The surface this nanobody covers runs from a helix end at Ala117, Glu118 and Arg119, through strands carrying Ala123, Trp126, Ala128 and Leu130, to the loop Gly131, Glu132, Arg133 and His134 and the strand after it. It is a greasy strip with charged edges. The target is a putative peptidoglycan binding domain-containing protein from Streptomycetaceae. Every structure here, and every gain, loss or tie, is a computed estimate, not a measurement.

Target sequence: MTVRRSQGLRRASLSVVLLGAVCAGAGAAPDHRPSGLHGELVAAGLTTAGQLTVGGTPPSDLVGLWQSVLWADGYAAPSSVTCAYDEATAAATRIWQNNHQLSPDGIVGPATWGVAAERIAPAGRWMAYLGERHGLPLRLDGDGTYEVYDGGRFHRLRTDIVTLTHCR

Starting nanobody sequence: QVQLQESGGGLVQAGGSLRLSCAASGNISSIALIGWYRQAPGKEREFVAGILYDFLMYADSVKGRFTISRDNAKNTVYLQMNSLKPEDTAVYYCAAILFPDRIKYWGQGTQVTVSS

Predicted complex (target, then binder):
């Protein structure tokens, strides 16, 4: 896992990574500062859905989002995004947690979401998870509902069922 | 640290087209997110279009009219702006966010003026 960052693995191959998006939500503030505020908002909303665990979590879009984070950071293949929190997901989560100075318990709770949220940058009304290998477009709707990019469009994130097309 | 240099702005009639360029230099291998913002007089700077790794992102107001693309050999991003409207008048800024530090860098901006 570890050596994929900054080496331009996919980036050199794609060169697409030269370009992106940002939210200028600081008002009249100076322009070159990272915005951690959006990450905190995303983390808070995600942590209210409870913990993700093997055997304790029914399948849902939220599980799919976590699996997508693992993929974006190079801990899992795209085929591992199943929206079901299985033992393979827990195993990858433990490695991810260990590499992020978290207890490697394979359980995604507030501490794990909080560390992941530090990698979210604002992009106008959108946000982006900036992974080691890939990015995840995210959006917070006007009513506070999270959306994820799925099938070429933003899709409402469900914490109770699976609706994401790439999970099927 | 990266440097971003915009070009291609100008005056154009409504319905016309312009192509903006953003040349990137410096630590470009660390760019995770790069794209275009614009600021009209008296308004806040707003996102226009961007590229997040493999994903192309567009503001709703420009979808179908603007296309973002890149040239890997020149480390340059392009914003093709078609069917321009007077409300597209703004200073257009290139911006990039680097991984892992998430620091945002801005170009100096290029003026686009669309006359009715």
């Amino acid at each position: 896992m570890t050596v994929r960052r900054s080496q331009g693995l996919r980036r050199a191959s794609l060169s697409v990574v030269l370009l992106g998006a940002v939210c200028a939500g600081a008002g009249a503030a100076p322009d070159h500062r990272p915005s951690g505020l959006h990450g905190e908002l995303v983390a808070a909303g995600l942590t209210t859905a409870g913990q993700l665990t093997v055997g304790g979590t029914p399948p849902s879009d939220l599980v799919g989002l976590w699996q997508s984070v693992l993929w974006a950071d190079g801990y899992a293949a795209p085929s591992s995004v199943t929206c079901a929190y299985d033992e393979a997901t827990a195993a990858a989560t433990r490695i991810w947690q260990n590499n992020h100075q978290l207890s490697p318990d394979g359980i995604v709770g507030p501490a794990t979401w909080g560390v992941a949220a530090e990698r979210i940058a604002p992009a106008g009304r959108w946000m982006a998870y900036l992974g080691e290998r890939h990015g995840l477009p995210l959006r917070l709707d006007g009513d506070g509902t999270y959306e994820v990019y799925d099938g070429g469009r933003f899709h409402r994130l469900r914490t109770d069922i699976v609706t994401l097309t790439h999970c099927r | 640290q990266v440097q971003l240099q915009e070009s291609g702005g100008g005056l154009v009639q409504a319905g016309g087209s312009l192509r903006l360029s953003c040349a990137a230099s410096g630590n470009i291998s660390s760019i995770a997110l790069i794209g275009w913002y614009r600021q009209a007089p008296g308004k806040e700077r707003e996102f226009v279009a961007g590229i997040l790794y493999d994903f192309l992102m567009y503001a709703d107001s420009v979808k179908g009219r603007f296309t973002i693309s890149r040239d890997n050999a020149k480390n340059t991003v392009y914003l093709q702006m078609n069917s321009l409207k007077p409300e597209d008048t703004a200073v257009y800024y290139c911006a990039a966010i680097l991984f892992p530090d998430r620091i945002k860098y801005w170009g100096q901006g290029t003026q686009v003026t669309v006359s009715s």

Numbering simply counts along each chain and follows no antibody scheme. In the starting model, the binder's Leu52, Tyr53, Phe55 and Met57 (CDR2) and Phe99 and Arg102 (CDR3) meet the target. From the framework, Phe47 rests on target Ala123, and Asp60 forms a salt bridge with target Arg125. This design is the first current lead.

## Mutant 1: I34M

Ile34 sits in CDR1 and makes no steady contact with the target. The substitution trades a branched greasy side chain for a longer, flexible one. What's the binding verdict on I34M?

Prediction: Unfavorable; weaker binding is expected, and the current lead stays. The mutant yields no reliable placement on the target, and the contacts do not explain why.

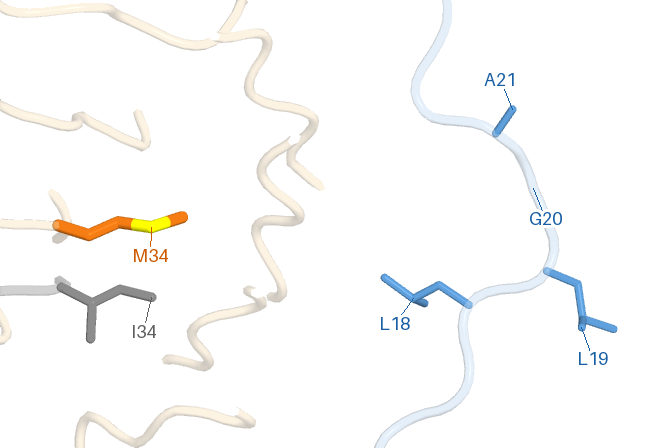
Close-up of I34M, with the old side chain gray, the new one orange and target residues Leu18, Leu19, Gly20 and Ala21 blue. Only one of the repeated predictions is pictured each time, with dashes for its possible hydrogen bonds; the text goes by what most predictions agree on, which may be fewer bonds.

## Mutant 2: G50S

Gly50, at the start of CDR2, has no steady target contact. Serine adds a small polar side chain. Would G50S likely compromise the hold of the binder on the target?

Prediction: Yes, likely compromising it, so the lead is unchanged. The model cannot place this mutant with confidence, and with no contact lost at position 50, the cause stays open.

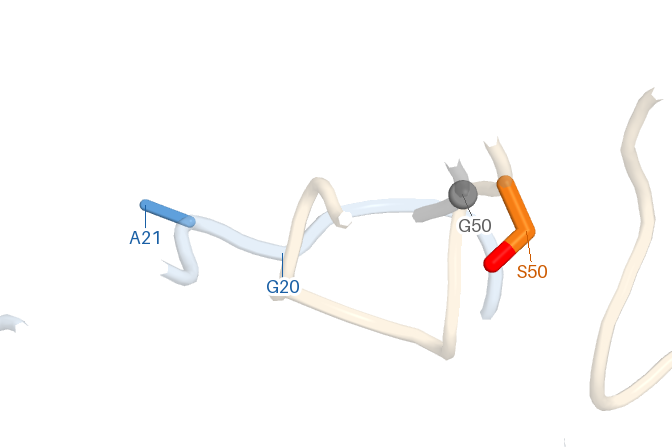
Close-up of G50S, with target residues Gly20 and Ala21.

## Mutant 3: I51P

Ile51 is next to Gly50 in CDR2 and likewise has no steady hold on the target. Would swapping the current lead for the I51P variant improve the predicted binding?

Prediction: No, a setback; the lead stands. No trustworthy pose emerges. Proline stiffens the backbone, which may disturb the neighboring Leu52 and Tyr53, though this is an inference.

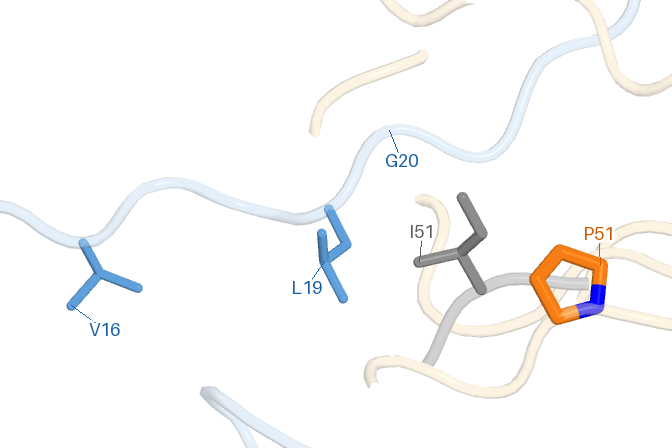
Close-up of I51P, with target residues Val16, Leu19 and Gly20.

## Mutant 4: Y53M

Tyr53 in CDR2 is a busy residue: its side chain hydrogen-bonds to the backbone of target Gly131 and lies against Arg133, His134 and Gly135. Methionine is greasy, with neither ring nor hydroxyl. What's the binding verdict on Y53M?

Prediction: Unfavorable; much weaker binding is expected, and the lead is kept. The mutant's position on the target is uncertain. Methionine cannot replace the tyrosine's side-chain hydrogen bond, a likely part of the loss.

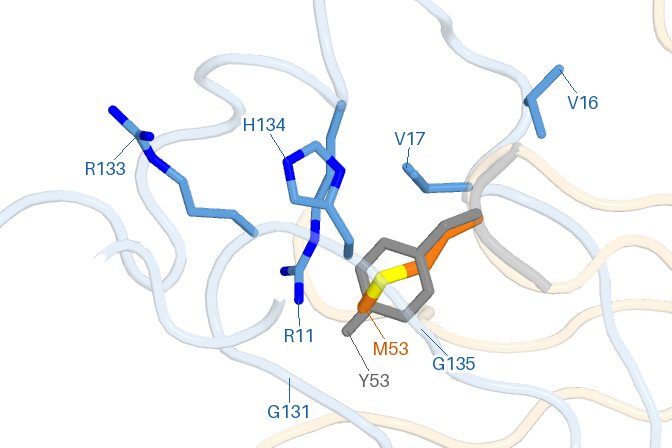
Close-up of Y53M, the variant laid onto the earlier design's pose, with target residues Arg11, Val16, Val17, Gly131, Arg133, His134 and Gly135.

## Mutant 5: F99E

Phe99 in CDR3 lies over target Leu130, Gly131 and Glu132. Glutamate replaces its aromatic ring with a negative charge. Would F99E likely compromise the hold of the binder on the target?

Prediction: Yes, and by a large margin; the lead remains. The model gives no dependable pose. A negative side chain near target Glu132 probably meets repulsion, and it also gives up the greasy contact with Leu130.

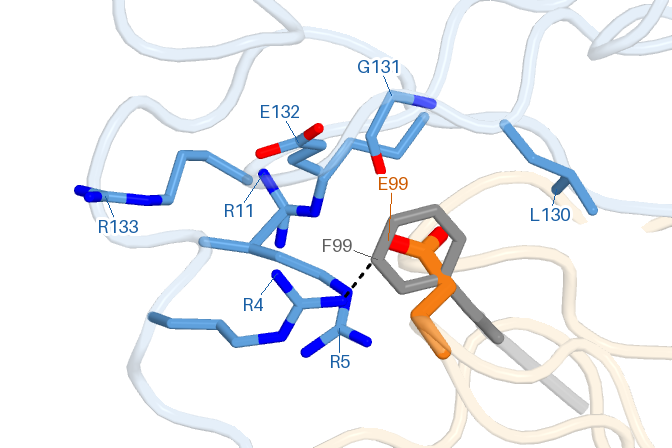
Close-up of F99E, with target residues Arg4, Arg5, Arg11, Leu130, Gly131, Glu132 and Arg133.

## Mutant 6: Y53F

Back at Tyr53, with its hydrogen bond to the Gly131 backbone and its packing against Arg133, His134 and Gly135, phenylalanine keeps the ring and removes only the hydroxyl. Would swapping the current lead for the Y53F variant improve the predicted binding?

Prediction: No, a setback, though a smaller one than Y53M; the lead holds. Again the pose is unreliable. The ring alone does not appear to be enough, which suggests that the hydroxyl matters.

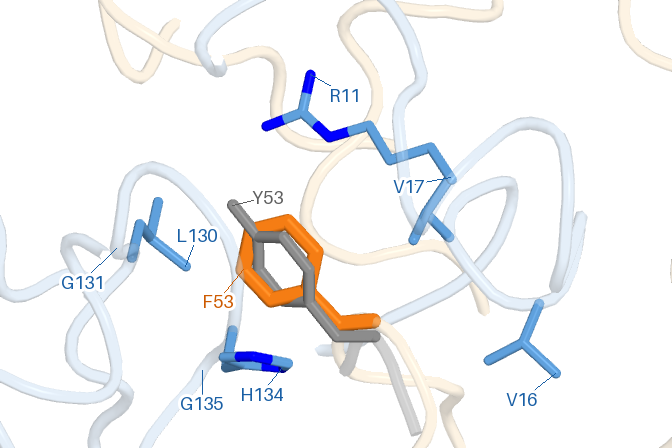
Close-up of Y53F, the variant laid onto the earlier design's pose, with target residues Arg11, Val16, Val17, Leu130, Gly131, His134 and Gly135.

## Mutant 7: L52Q

Leu52 in CDR2 nestles against target Ala128, Gly135 and Pro137. Glutamine is of similar size but polar. What's the binding verdict on L52Q?

Prediction: Unfavorable; much weaker binding is expected, and the lead does not change. No firm pose results. A polar amide probably suits this largely nonpolar patch poorly.

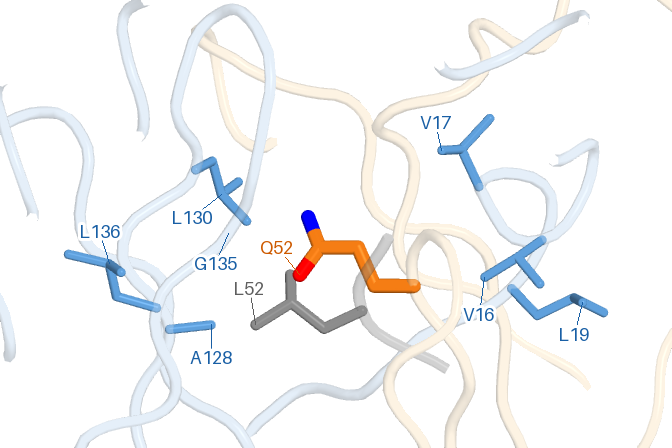
Close-up of L52Q, the variant laid onto the earlier design's pose, with target residues Val16, Val17, Leu19, Ala128, Leu130, Gly135 and Leu136.

## Mutant 8: I34Y

Ile34 in CDR1, which has no steady target contact, now becomes a large aromatic residue. Would I34Y likely compromise the hold of the binder on the target?

Prediction: Unlikely; the hold probably stays about the same, and the lead is retained. The pose shifts, but Tyr34 gains no steady contact either. Since this large residue is tolerated, size alone does not explain the I34M result.

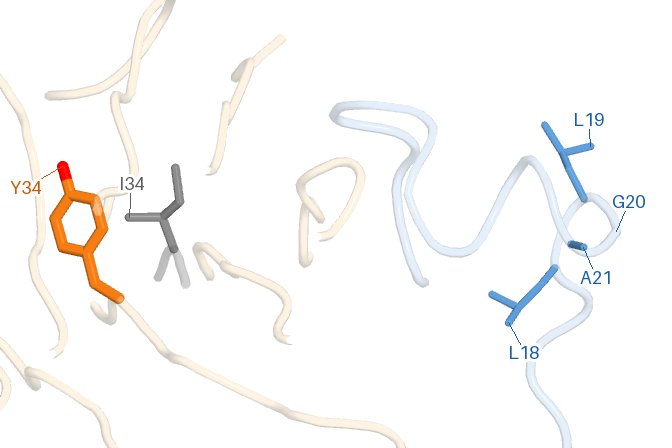
Close-up of I34Y, with target residues Leu18, Leu19, Gly20 and Ala21.

## Mutant 9: Y105F

Tyr105, late in CDR3, has no steady target contact. Phenylalanine removes its hydroxyl. Would swapping the current lead for the Y105F variant improve the predicted binding?

Prediction: No, it's a lateral change, and the lead stays. The modelled pose differs, yet Phe105 also stays clear of the target, so this hydroxyl seems dispensable.

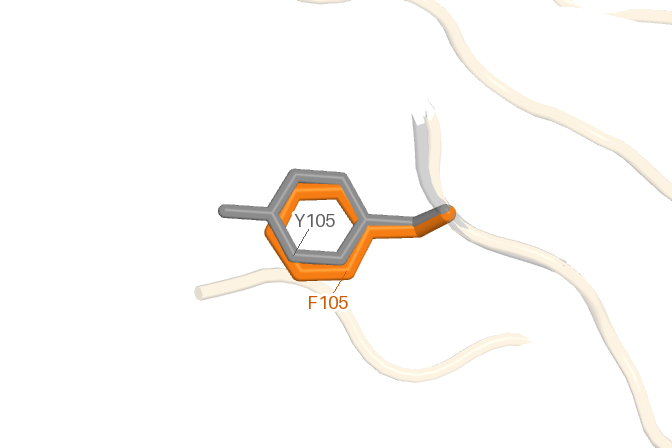
Close-up of Y105F, the old binder laid onto the new pose, with no target residue close enough to be drawn.

## Mutant 10: D54L

Asp54 in CDR2 only grazes target Arg10. Leucine swaps its negative charge for a greasy side chain. What's the binding verdict on D54L?

Prediction: Unfavorable; much weaker binding is expected, and the lead is not replaced. The mutant has no dependable pose. Losing a negative charge near Arg10 may contribute, but so slight a contact hardly accounts for so large a drop.

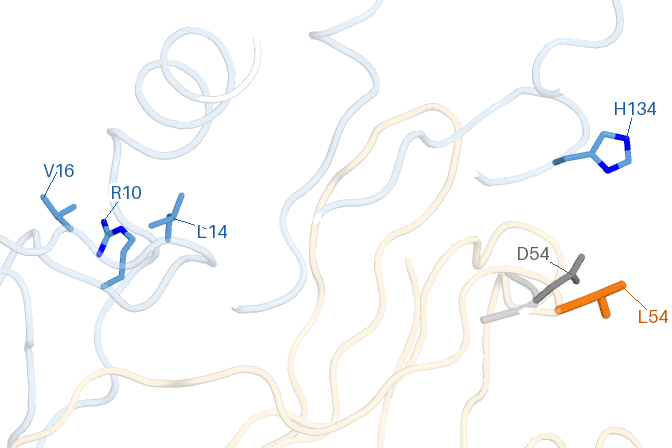
Close-up of D54L, with target residues Arg10, Leu14, Val16 and His134.

## Mutant 11: F99R

Phe99, which covers target Leu130, Gly131 and Glu132, now becomes a long, positively charged residue. Would F99R likely compromise the hold of the binder on the target?

Prediction: Unlikely; the hold probably tightens, and by a large margin. F99R is carried forward as the new current lead. In a different pose, Arg99 hydrogen-bonds to the Gly131 backbone and lies along Gly131 and Glu132. Its positive charge probably suits Glu132, the reverse of the F99E case.

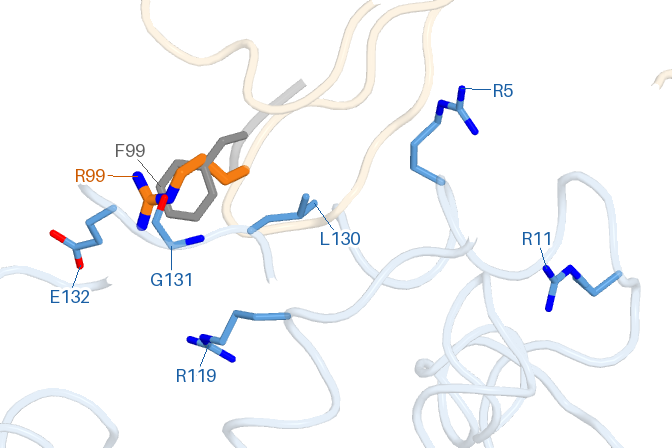
Close-up of F99R, with target residues Arg5, Arg11, Arg119, Leu130, Gly131 and Glu132.

## Mutant 12: R102K

In the current lead, Arg102 in CDR3 hydrogen-bonds to the backbone of target Glu118 and Ile120 and lies against Glu118 and Arg119. Lysine keeps the positive charge. Would swapping the current lead for the R102K variant improve the predicted binding?

Prediction: No, it's a lateral change; the F99R lead stays. In a shifted pose, Lys102 keeps both backbone hydrogen bonds and now rests on Ala121. Preserving the charge and those bonds probably explains the tie.

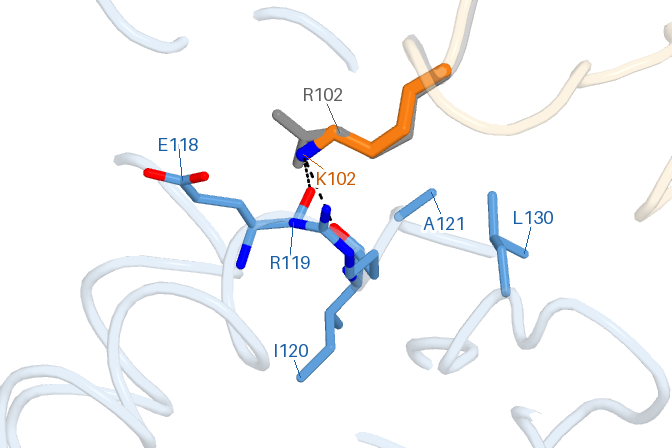
Close-up of R102K, the old binder laid onto the new pose, with target residues Glu118, Arg119, Ile120, Ala121 and Leu130.

## Mutant 13: I28T

Ile28 in CDR1 has no steady target contact. Threonine is smaller and more polar. What's the binding verdict on I28T?

Prediction: Indifferent; no real change is expected, and the lead stays. Thr28 makes no steady contact either. The pose shifts, and Arg99 reaches Leu130 but loses its hydrogen bond to the Gly131 backbone, so that bond may not be decisive.

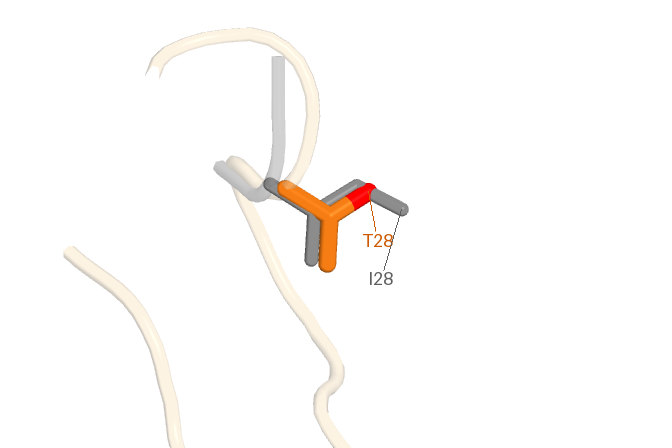
Close-up of I28T, the old binder laid onto the new pose, with no target residue close enough to be drawn.

## Mutant 14: Y53T

Tyr53 still bonds to the Gly131 backbone and lies against Arg133, His134 and Gly135. Threonine has a hydroxyl but is short and has no ring. Would Y53T likely compromise the hold of the binder on the target?

Prediction: Yes, likely compromising it; the lead stands. Thr53 touches only His134. As the pose shifts, Phe55 gains Trp126 and Met57 gains Ala123, while Ile97 loses Ala121 and Arg99 loses its packing on Gly131. The side chain is probably too small to replace tyrosine's contacts.

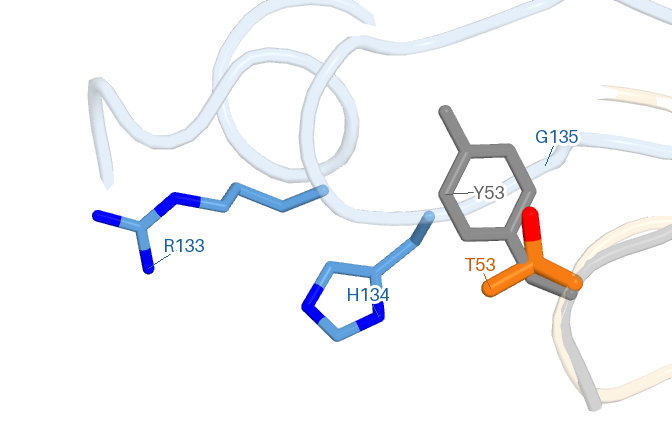
Close-up of Y53T, the old binder laid onto the new pose, with target residues Arg133, His134 and Gly135.

## Mutant 15: L52M

In the current lead, Leu52 meets target Ala128, Gly135, Leu136 and Pro137. Methionine is also greasy, but unbranched and more flexible. Would swapping the current lead for the L52M variant improve the predicted binding?

Prediction: No, a serious setback; the lead is kept. Met52 trades Leu136 for Leu130 and keeps its other neighbors. Elsewhere, Arg99 loses its packing on Gly131, and Arg102 its bond to the Ile120 backbone. These losses may contribute, but the contacts do not fully explain so large a drop.

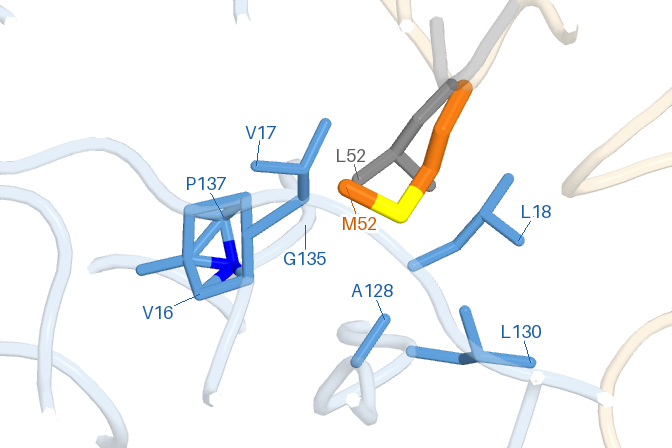
Close-up of L52M, the old binder laid onto the new pose, with target residues Val16, Val17, Leu18, Ala128, Leu130, Gly135 and Pro137.

## Mutant 16: I103T

Ile103 in CDR3 has no steady target contact. Threonine makes the position more polar. What's the binding verdict on I103T?

Prediction: Favorable; plainly stronger binding is expected. I103T joins F99R in the new current lead. Thr103 itself touches nothing steadily, but the pose shifts: Tyr53 packs on Gly131, Phe55 on Trp126 and Pro100 on Arg119. Arg99 gives up both its bond to and its packing on Gly131. The new contacts may outweigh that loss, though the effect is indirect.

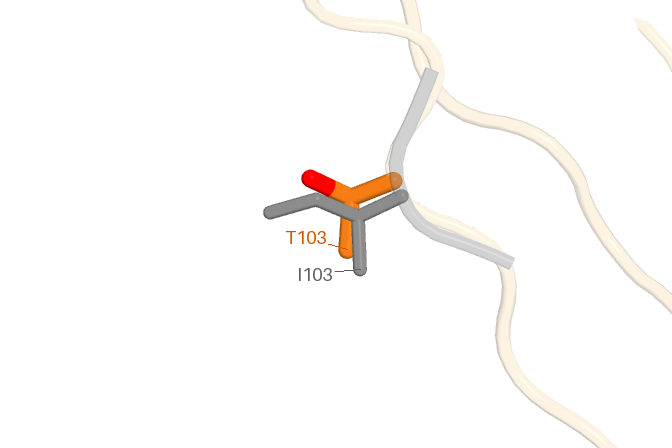
Close-up of I103T, the old binder laid onto the new pose, with no target residue close enough to be drawn.

## Mutant 17: L52P

Leu52 again lies against Ala128, Gly135, Leu136 and Pro137. Proline is nonpolar but smaller and rigid. Would L52P likely compromise the hold of the binder on the target?

Prediction: Yes, severely; the lead is unchanged. The model finds no convincing pose. Proline's rigid ring probably cannot stand in for leucine here.

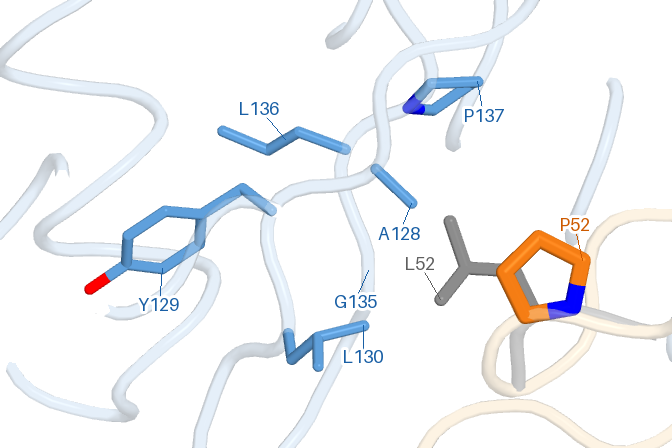
Close-up of L52P, the variant laid onto the earlier design's pose, with target residues Ala128, Tyr129, Leu130, Gly135, Leu136 and Pro137.

## The final lead

The overall best design carries F99R and I103T, and is predicted to bind far better than the starting nanobody.

Final nanobody sequence: QVQLQESGGGLVQAGGSLRLSCAASGNISSIALIGWYRQAPGKEREFVAGILYDFLMYADSVKGRFTISRDNAKNTVYLQMNSLKPEDTAVYYCAAILRPDRTKYWGQGTQVTVSS

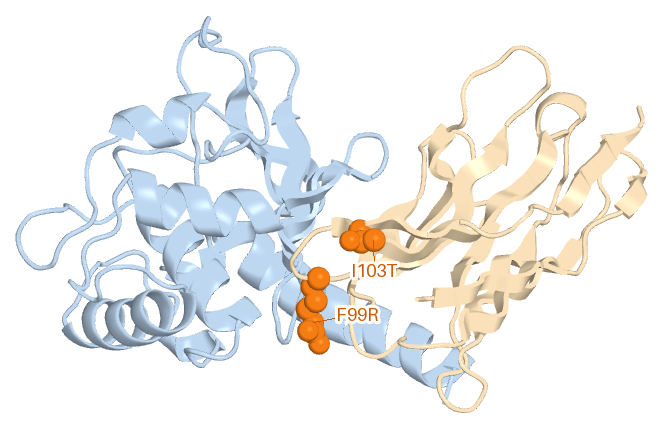
The whole final complex, target pale blue and binder pale orange, with the side chains that differ from the start as orange spheres.

## What this target wants from a binder

The predictions favor leucine at position 52, against the patch formed by Ala128, Gly135, Leu136 and Pro137. Polar glutamine, flexible methionine and rigid proline all fare far worse there, so being greasy is not enough. Position 53 favors tyrosine, with both ring and hydroxyl: phenylalanine, threonine and methionine each lack something and each lose.

Near Glu132, position 99 favors a positive side chain over an aromatic one, and a negative one is best avoided. Position 102 seems to need a positive charge that can bond to the backbone of Glu118 and Ile120; arginine and lysine do about equally well, and nothing uncharged is tried.

Some positions matter without steady contact. Threonine at 103 is favored over isoleucine, while serine at 50, proline at 51 and leucine at 54 are better avoided. Position 34 accepts tyrosine but not methionine, for no clear reason, and positions 28 and 105 tolerate the changes tried.

Phe47, Phe55 and Met57 meet Trp126 in the final model, and Asp60 pairs with the opposite charge of Arg125. None of these four is varied, so keeping them is a sensible default, not a tested lesson.